The target is Cystatin-11.

Target sequence: MMAEPWQALQLLLAILLTLMALPYQARKKTFLSVHEVMAVENYAKDSLQWITDQYNKESDDKYHFRIFRVLKVQRQVTDHLEYHLNVEMQWTTCQKPETTNCVPQERELHKQVNCFFSVFAVPWFEQYKILNKSCSSD

Starting binder sequence: SMFRIAVKKQIFLKKMKVADLEIELRRVYRETGDKNSKEAREIKFAIRALQMAIAILEDILRQ

The predicted pose of the binder on its target:
């Protein structure tokens, strides 16, 4: 597919501007901490929400889980995004099909699982997949 | 289309880089106490260049 000539000029300009940012970016290896990823919530939040929904769909548990705490996030960017997540998930008061006002269960109904997820994400195409999952009870 | 998807990808990735750089800029401010240190200036330049590139790409999507 060919871009219109005007769009080709716009693309060239965008590439040149991107290259102007490159000297700093090329010199830095950066792993984002959990706090830093949560601060840039917009592009991680969809992946976290998708993982939670998928876990609950596949779970036989009576109550829905919600992520209570994110312990670690690693992000890799290639032709897609790949997330490696350690999270604590807890039962909430919600059962299918409830999705609102879900609060953590208390006392006898308290249940927590600690999970590792590897997630393939292409947010600009709305495509997500769990590559690996490992969960254990506390 | 494939072209529009590729542009959306580039916008997403550049916004991610800007957000990462904004976090790094705050770290540099904390560590140096100087908003005009060499590293702070380099980060601000990179952010501005990426924001301009994003604006152009977003304009392409509006066409």
């Amino acid at each position: 597919m060919m871009a219109e000539p005007w769009q080709a000029l716009q693309l060239l300009l965008a590439i040149l501007l991107t290259l102007m940012a490159l000297p700093y970016q090329a010199r830095k290896k950066t792993f984002l901490s959990v706090h830093e990823v949560m601060a840039v919530e917009n592009y991680a939040k969809d992946s976290l929400q998708w993982i939670t929904d998928q876990y609950n769909k596949e779970s036989d548990d009576k109550y829905h889980f919600r992520i209570f705490r994110v312990l670690k996030v690693q992000r890799q960017v290639t032709d897609h995004l790949e997330y490696h997540l350690n999270v604590e998930m807890q039962w909430t008061t919600c059962q299918k099909p409830e999705t609102t006002n879900c609060v953590p269960q208390e006392r006898e109904l308290h249940k927590q699982v600690n999970c590792f997820f590897s997630v393939f994400a292409v947010p600009w195409f709305e495509q997500y997949k769990i590559l690996n999952k490992s969960c254990s009870s506390d | 289309s494939m072209f529009r998807i590729a542009v959306k990808k580039q916008i997403f990735l550049k916004k991610m880089k800007v957000a990462d750089l904004e976090i790094e800029l705050r770290r540099v401010y904390r560590e140096t106490g100087d908003k005009n240190s060499k590293e702070a200036r380099e980060i601000k330049f990179a952010i501005r260049a990426l924001q301009m590139a994003i604006a152009i790409l977003e304009d392409i999507l509006r066409q």

All structures and binding outcomes here are predicted rather than measured.

The first design, L57F, ranks about the same as the start. In the binder's second helix, Leu57 rests against target Ala14. The larger phenylalanine also reaches target Leu11, but binder Leu50 loses contact with target Thr18, which may offset the gain. The start remains the running best.

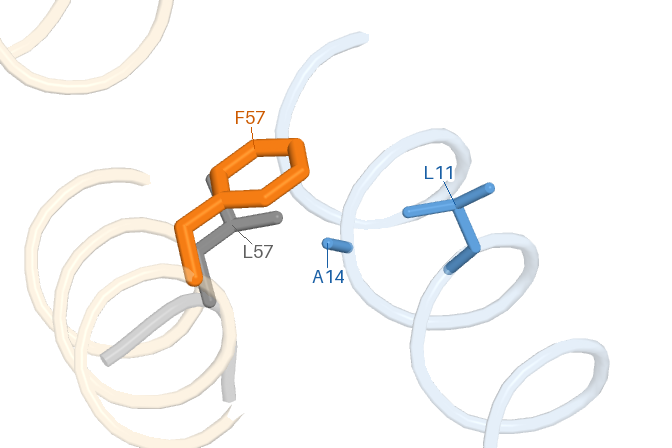
L57F beside target Leu11 and Ala14, with the old side chain gray, the new one orange and target residues blue. Here and below, any dashes link polar atoms that lie close in one sampled model; a bond that most other predictions lack is treated as absent in the text.

K14N, in the first helix, leaves predicted binding essentially unchanged. Lysine lies against target Thr18, whereas asparagine hydrogen-bonds to it. Around target Tyr24, binder Glu42 and Ala46 gain contact, while Ile43 loses it and Glu39 gives up its hydrogen bond. The swap is not kept.

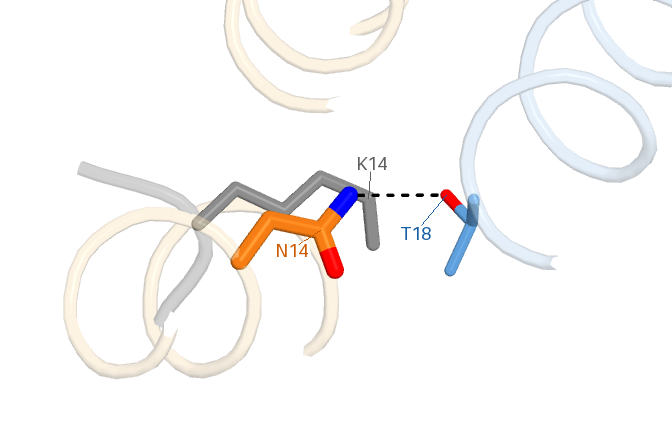
K14N with target Thr18.

E24D/K44R ranks level with the start and is set aside. Binder Glu24 hydrogen-bonds to target Tyr24, while the shorter aspartate only grazes target Lys29. Neither lysine nor arginine at binder position 44 holds a steady contact. The hydrogen bond therefore appears dispensable.

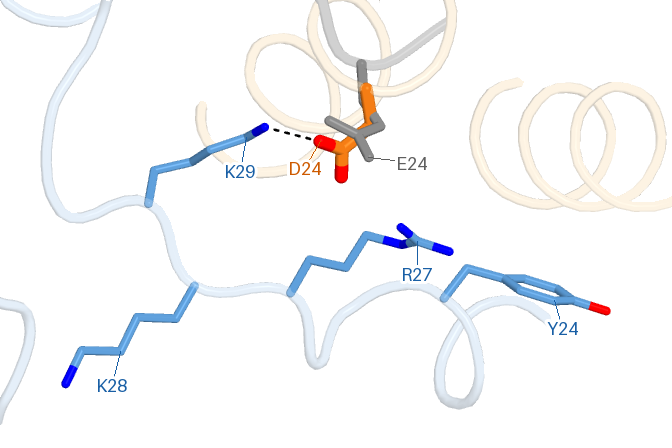
E24D among target Tyr24, Arg27, Lys28 and Lys29.

A46Y makes no appreciable difference to predicted binding. Ala46, in the binder's second helix, sits against target Ala21. Tyrosine meets target Met20 instead, and binder Glu39 loses its hydrogen bond to target Tyr24. The ring seems merely to trade contacts, and alanine stays.

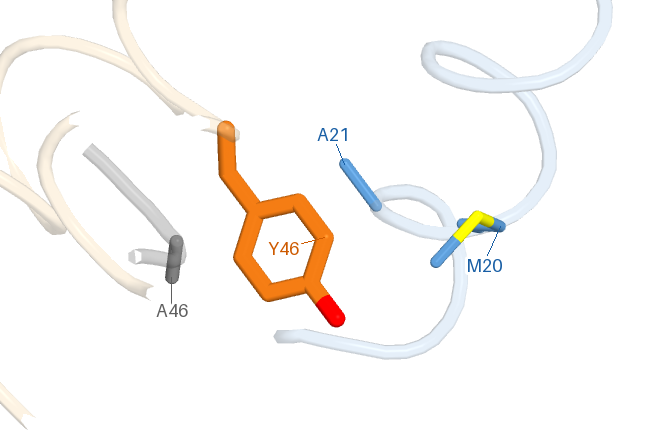
A46Y next to target Met20 and Ala21.

A49L is expected to bind about as well as the start. Binder Ala49 only brushes target Leu17, Met20 and Ala21, and leucine settles against the latter two. Meanwhile, the binder both gains and loses contacts around target Tyr24. Filling this space brings no net benefit, so the swap is dropped.

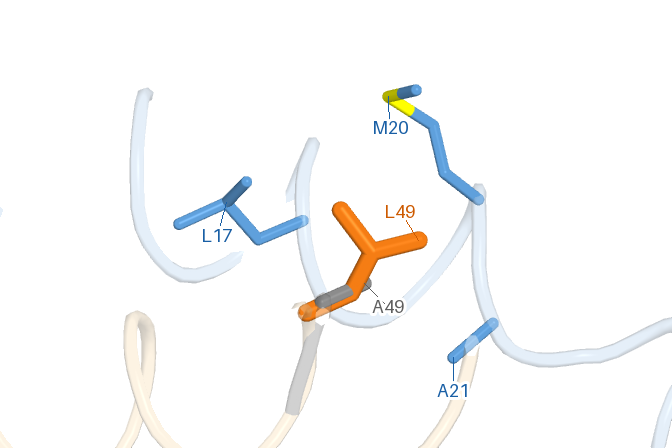
A49L facing target Leu17, Met20 and Ala21.

A19I/A46F/L50I/I60L ranks alongside the start, which remains the running best. Binder Ile19 gains packing against target Ala39 and Tyr43, binder Phe46 spans target Met20, Ala21 and Tyr24, and binder Leu60 adds target Gln7. However, binder position 50 loses target Thr18, and binder Phe3 loses target Leu11. These changes may cancel.

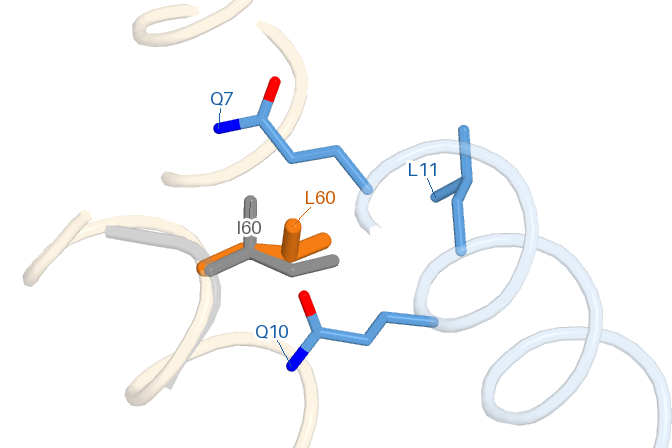
I60L near target Gln7, Gln10 and Leu11.

K9D/M16D/K17L/I23H is a far poorer predicted binder and is discarded. In the start, binder Lys9 contacts target Trp124, binder Met16 nestles among target Tyr43, Arg75 and Leu81, binder Lys17 grazes target Gln25, and binder Ile23 meets target Glu36. The variant cannot be placed reliably on the target. Putting a charge in methionine's partly hydrophobic site is a plausible cause, but no swap is isolated.

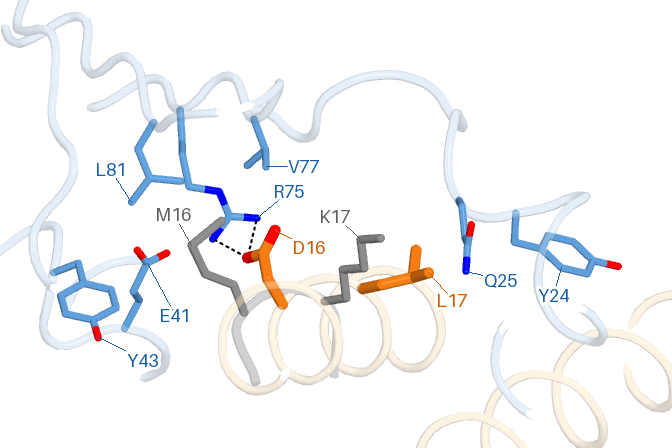
M16D and K17L, with target residues including Gln25, Tyr43, Arg75 and Leu81.

K17G/F45V is predicted to strengthen binding and becomes the running best. Binder Gly17, like the lysine, hardly touches target Gln25, and Val45 gives up phenylalanine's contact with target Met20. The gains lie elsewhere: binder Met16, Leu21 and Glu42 reach target Val77, Gln25 and Tyr24, respectively, although Tyr24 loses other interactions. Smaller side chains may let the helices settle differently, but neither swap can take sole credit.

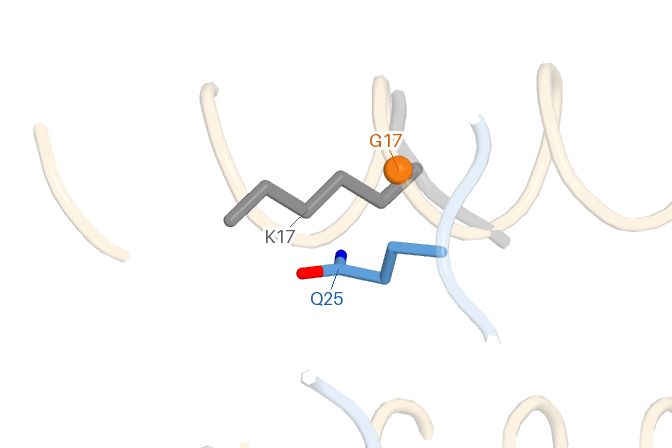
K17G beside target Gln25.

F3I/K8F/D20E/D59L ranks far worse and is not kept. In the running best, binder Phe3 leans on target Leu11, binder Lys8 skims target Trp124, binder Asp20 forms a salt bridge with target Arg75, and binder Asp59 hydrogen-bonds to target Gln10. No dependable complex emerges after the swaps. Glutamate's extra length may disturb the salt bridge despite preserving the charge, though the other swaps could equally be responsible.

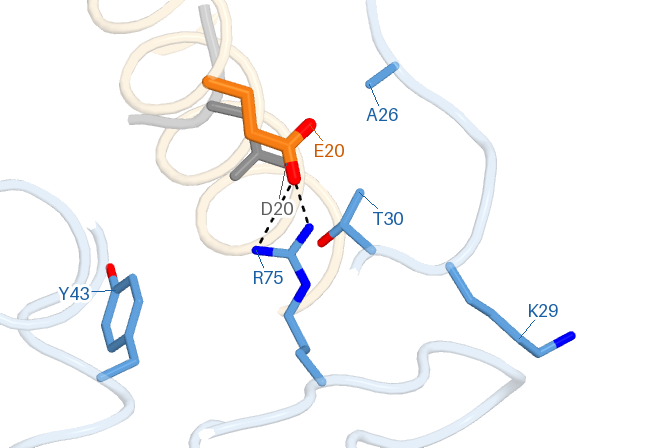
D20E with target Ala26, Lys29, Thr30, Tyr43 and Arg75.

D20P is expected to be a much weaker binder, so aspartate stays. The swap removes the charge that pairs with target Arg75 and leaves the binder's placement uncertain. Proline also lacks the backbone amide hydrogen that a helix needs, so the result may reflect a distorted first helix as well as the missing salt bridge.

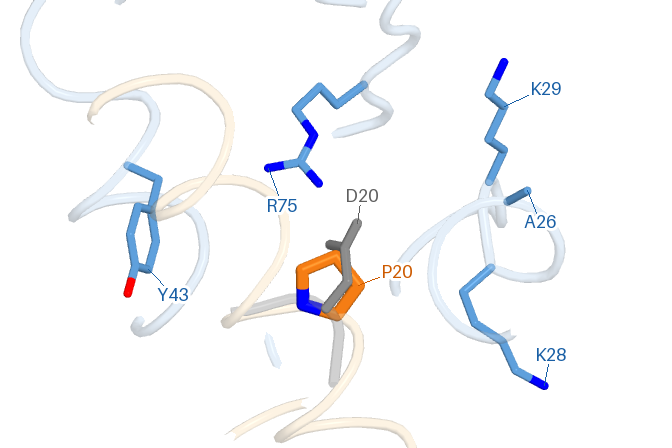
D20P with target Ala26, Lys28, Lys29, Tyr43 and Arg75.

M16W is predicted to weaken binding and is rejected. Binder Met16 fits among target Tyr43, Arg75, Val77 and Leu81. Tryptophan keeps only Arg75 of these and adds target Tyr83. A flexible chain probably follows this surface better than a broad, rigid ring.

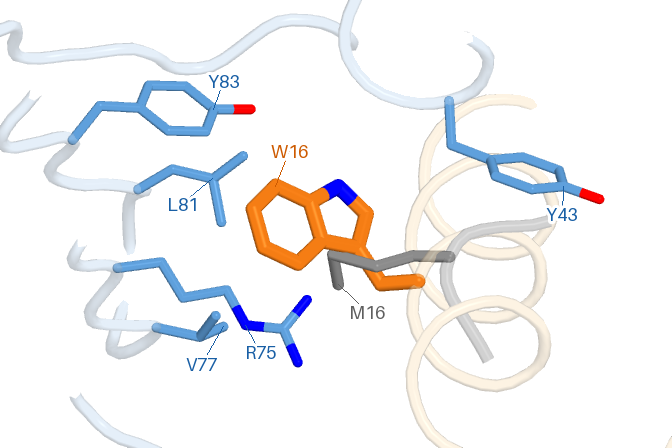
M16W among target Tyr43, Arg75, Val77, Leu81 and Tyr83.

I23A/E24D/V45F/L57F ranks better, and all four swaps enter the running best. Binder Ala23 keeps target Glu36 but releases Ala39. Binder Asp24 turns a glancing contact with target Lys29 into a salt bridge, despite approaching the like-charged Glu36. The restored binder Phe45 covers target Met20 and Tyr24, which valine does not, and binder Phe57 adds target Leu11. Since L57F and the design containing E24D bring no gain earlier, any benefit from them may depend on context.

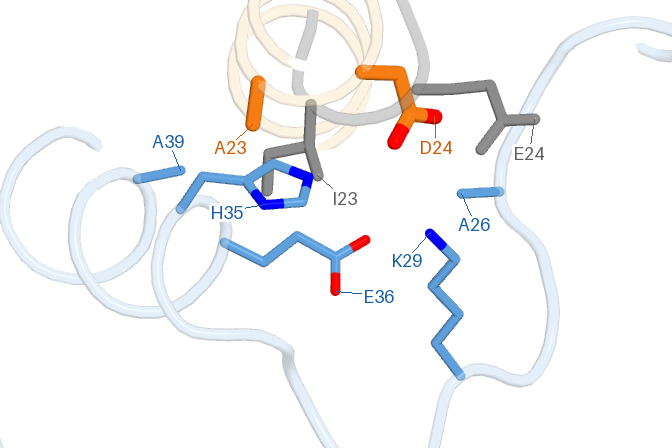
I23A and E24D near target Ala26, Lys29, His35, Glu36 and Ala39.

K14I/D20S is predicted to weaken binding greatly and is dropped. Binder Lys14 by now hydrogen-bonds to target Thr18, which isoleucine's side chain cannot do, and serine cannot replace the salt bridge from binder Asp20 to target Arg75. Either loss could matter, and the variant gives no trustworthy bound structure to inspect.

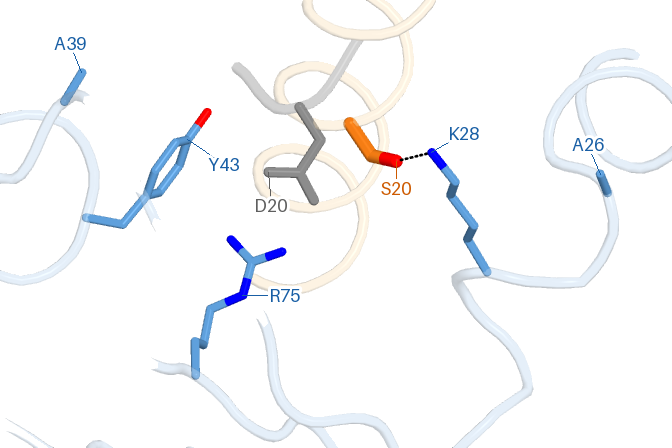
D20S with target Ala26, Lys28, Ala39, Tyr43 and Arg75.

K14N, tried on the current running best, is a better predicted binder and is carried forward. Asparagine keeps the hydrogen bond to target Thr18 without lysine's packing, and binder Ala53 loses target Leu17. These contacts do not explain the gain. The same swap is neutral in the start, so its value apparently depends on the surrounding sequence.

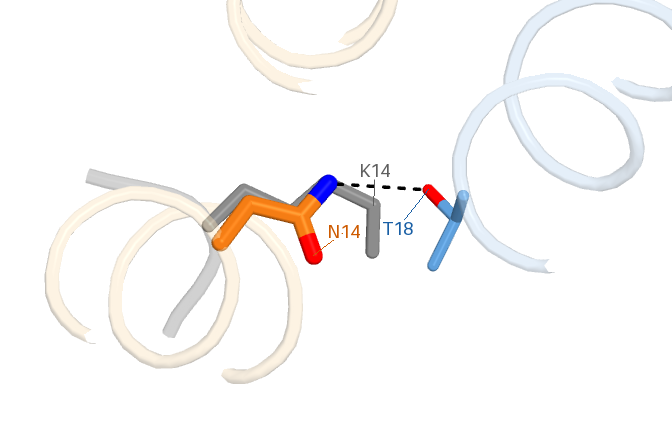
K14N beside target Thr18.

R30E is expected to be a stronger binder and becomes the running best. Arg30, in the binder's first helix, both lies against and hydrogen-bonds to target His35; glutamate keeps only the hydrogen bond. Binder Ala19 now meets target Ala39 and Asn42, and binder Glu22 hydrogen-bonds to that asparagine. These gains may outweigh the packing lost by binder Phe12 on target Tyr43 and binder Ala23 on target Glu36.

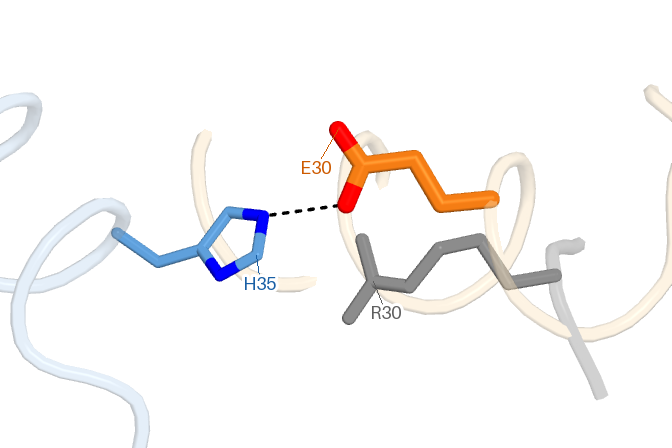
R30E with target His35.

N14L/A53M/D59L/Q63Y ranks far worse and is discarded. Beforehand, binder Asn14 hydrogen-bonds to target Thr18, binder Asp59 to target Gln10, and binder Gln63 to target Gln7 and Gln10, while binder Ala53 sits against target Ala14. Afterward the binder shifts, and none of the new side chains holds a steady contact. Lost hydrogen bonds and crowding at position 53 are both plausible causes.

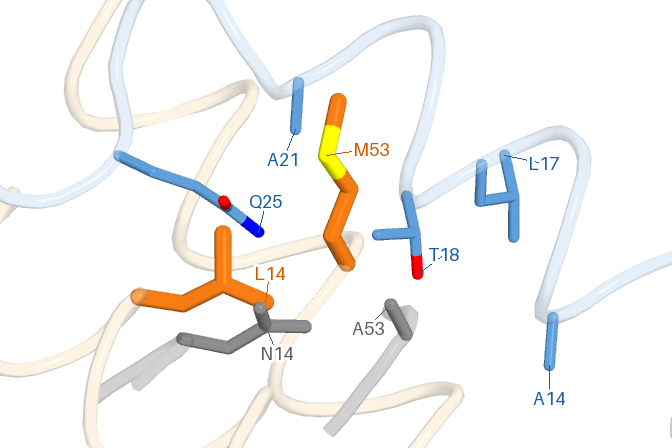
A53M and N14L with target Ala14, Leu17, Thr18, Ala21 and Gln25.

M52R ranks about the same as the running best and is not adopted. Met52, in the binder's second helix, lies against target Leu17, which arginine scarcely reaches. That contact seems to contribute little.

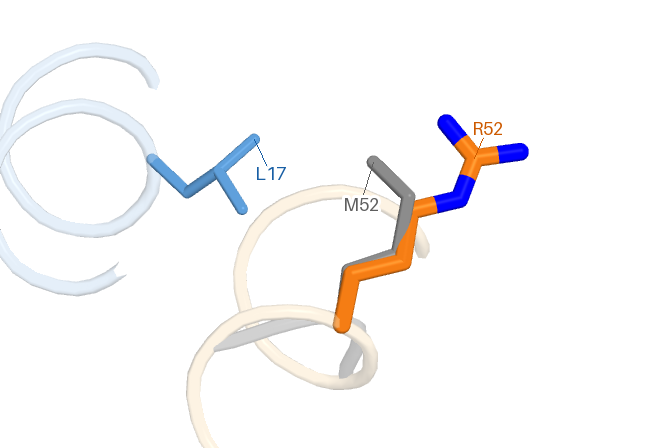
M52R next to target Leu17.

The best design overall carries K14N/K17G/I23A/E24D/R30E/L57F. It ranks far better than the start, and its interface is predicted with confidence.

Its sequence: SMFRIAVKKQIFLNKMGVADLEADLRRVYEETGDKNSKEAREIKFAIRALQMAIAIFEDILRQ

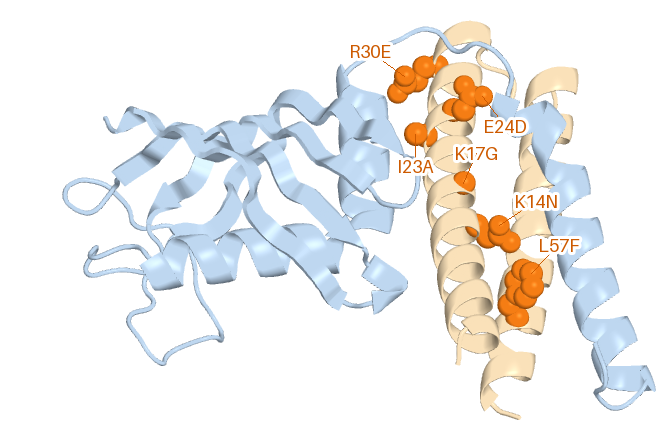
The whole complex, with the target pale blue, the binder pale orange and side chains that differ from the start as orange spheres.

Against this target, the predictions favor hydrophobic packing along both helices, combined with well-placed polar groups. On the binder's first helix, they favor flexible Met16 against target Tyr43, Arg75 and Val77, and Asp20 paired with target Arg75. Binder Phe12, never varied, covers target Leu81, Pro123 and Trp124. Binder Asn14 and Glu30 supply hydrogen bonds to target Thr18 and His35. Small residues at binder positions 17 and 23 and aspartate at 24 are favored only as parts of combinations.

On the second helix, the favored design lays binder Phe45, Ala46, Leu50, Ala53, Ile56, Phe57 and Ile60 along the largely hydrophobic target helix from Gln10 to Tyr24. Binder Glu42 pairs with target Arg27, while binder Asp59 and the terminal Gln63 hydrogen-bond to target Gln10. Extra bulk at binder position 46 or 49 brings no predicted gain.

The predictions argue against tryptophan at binder position 16 and proline at 20. With less certainty, because the swaps come in groups, they also disfavor aspartate at 16, other replacements for Asp20, and hydrophobic residues in place of the hydrogen-bonding side chains at 14 and 59.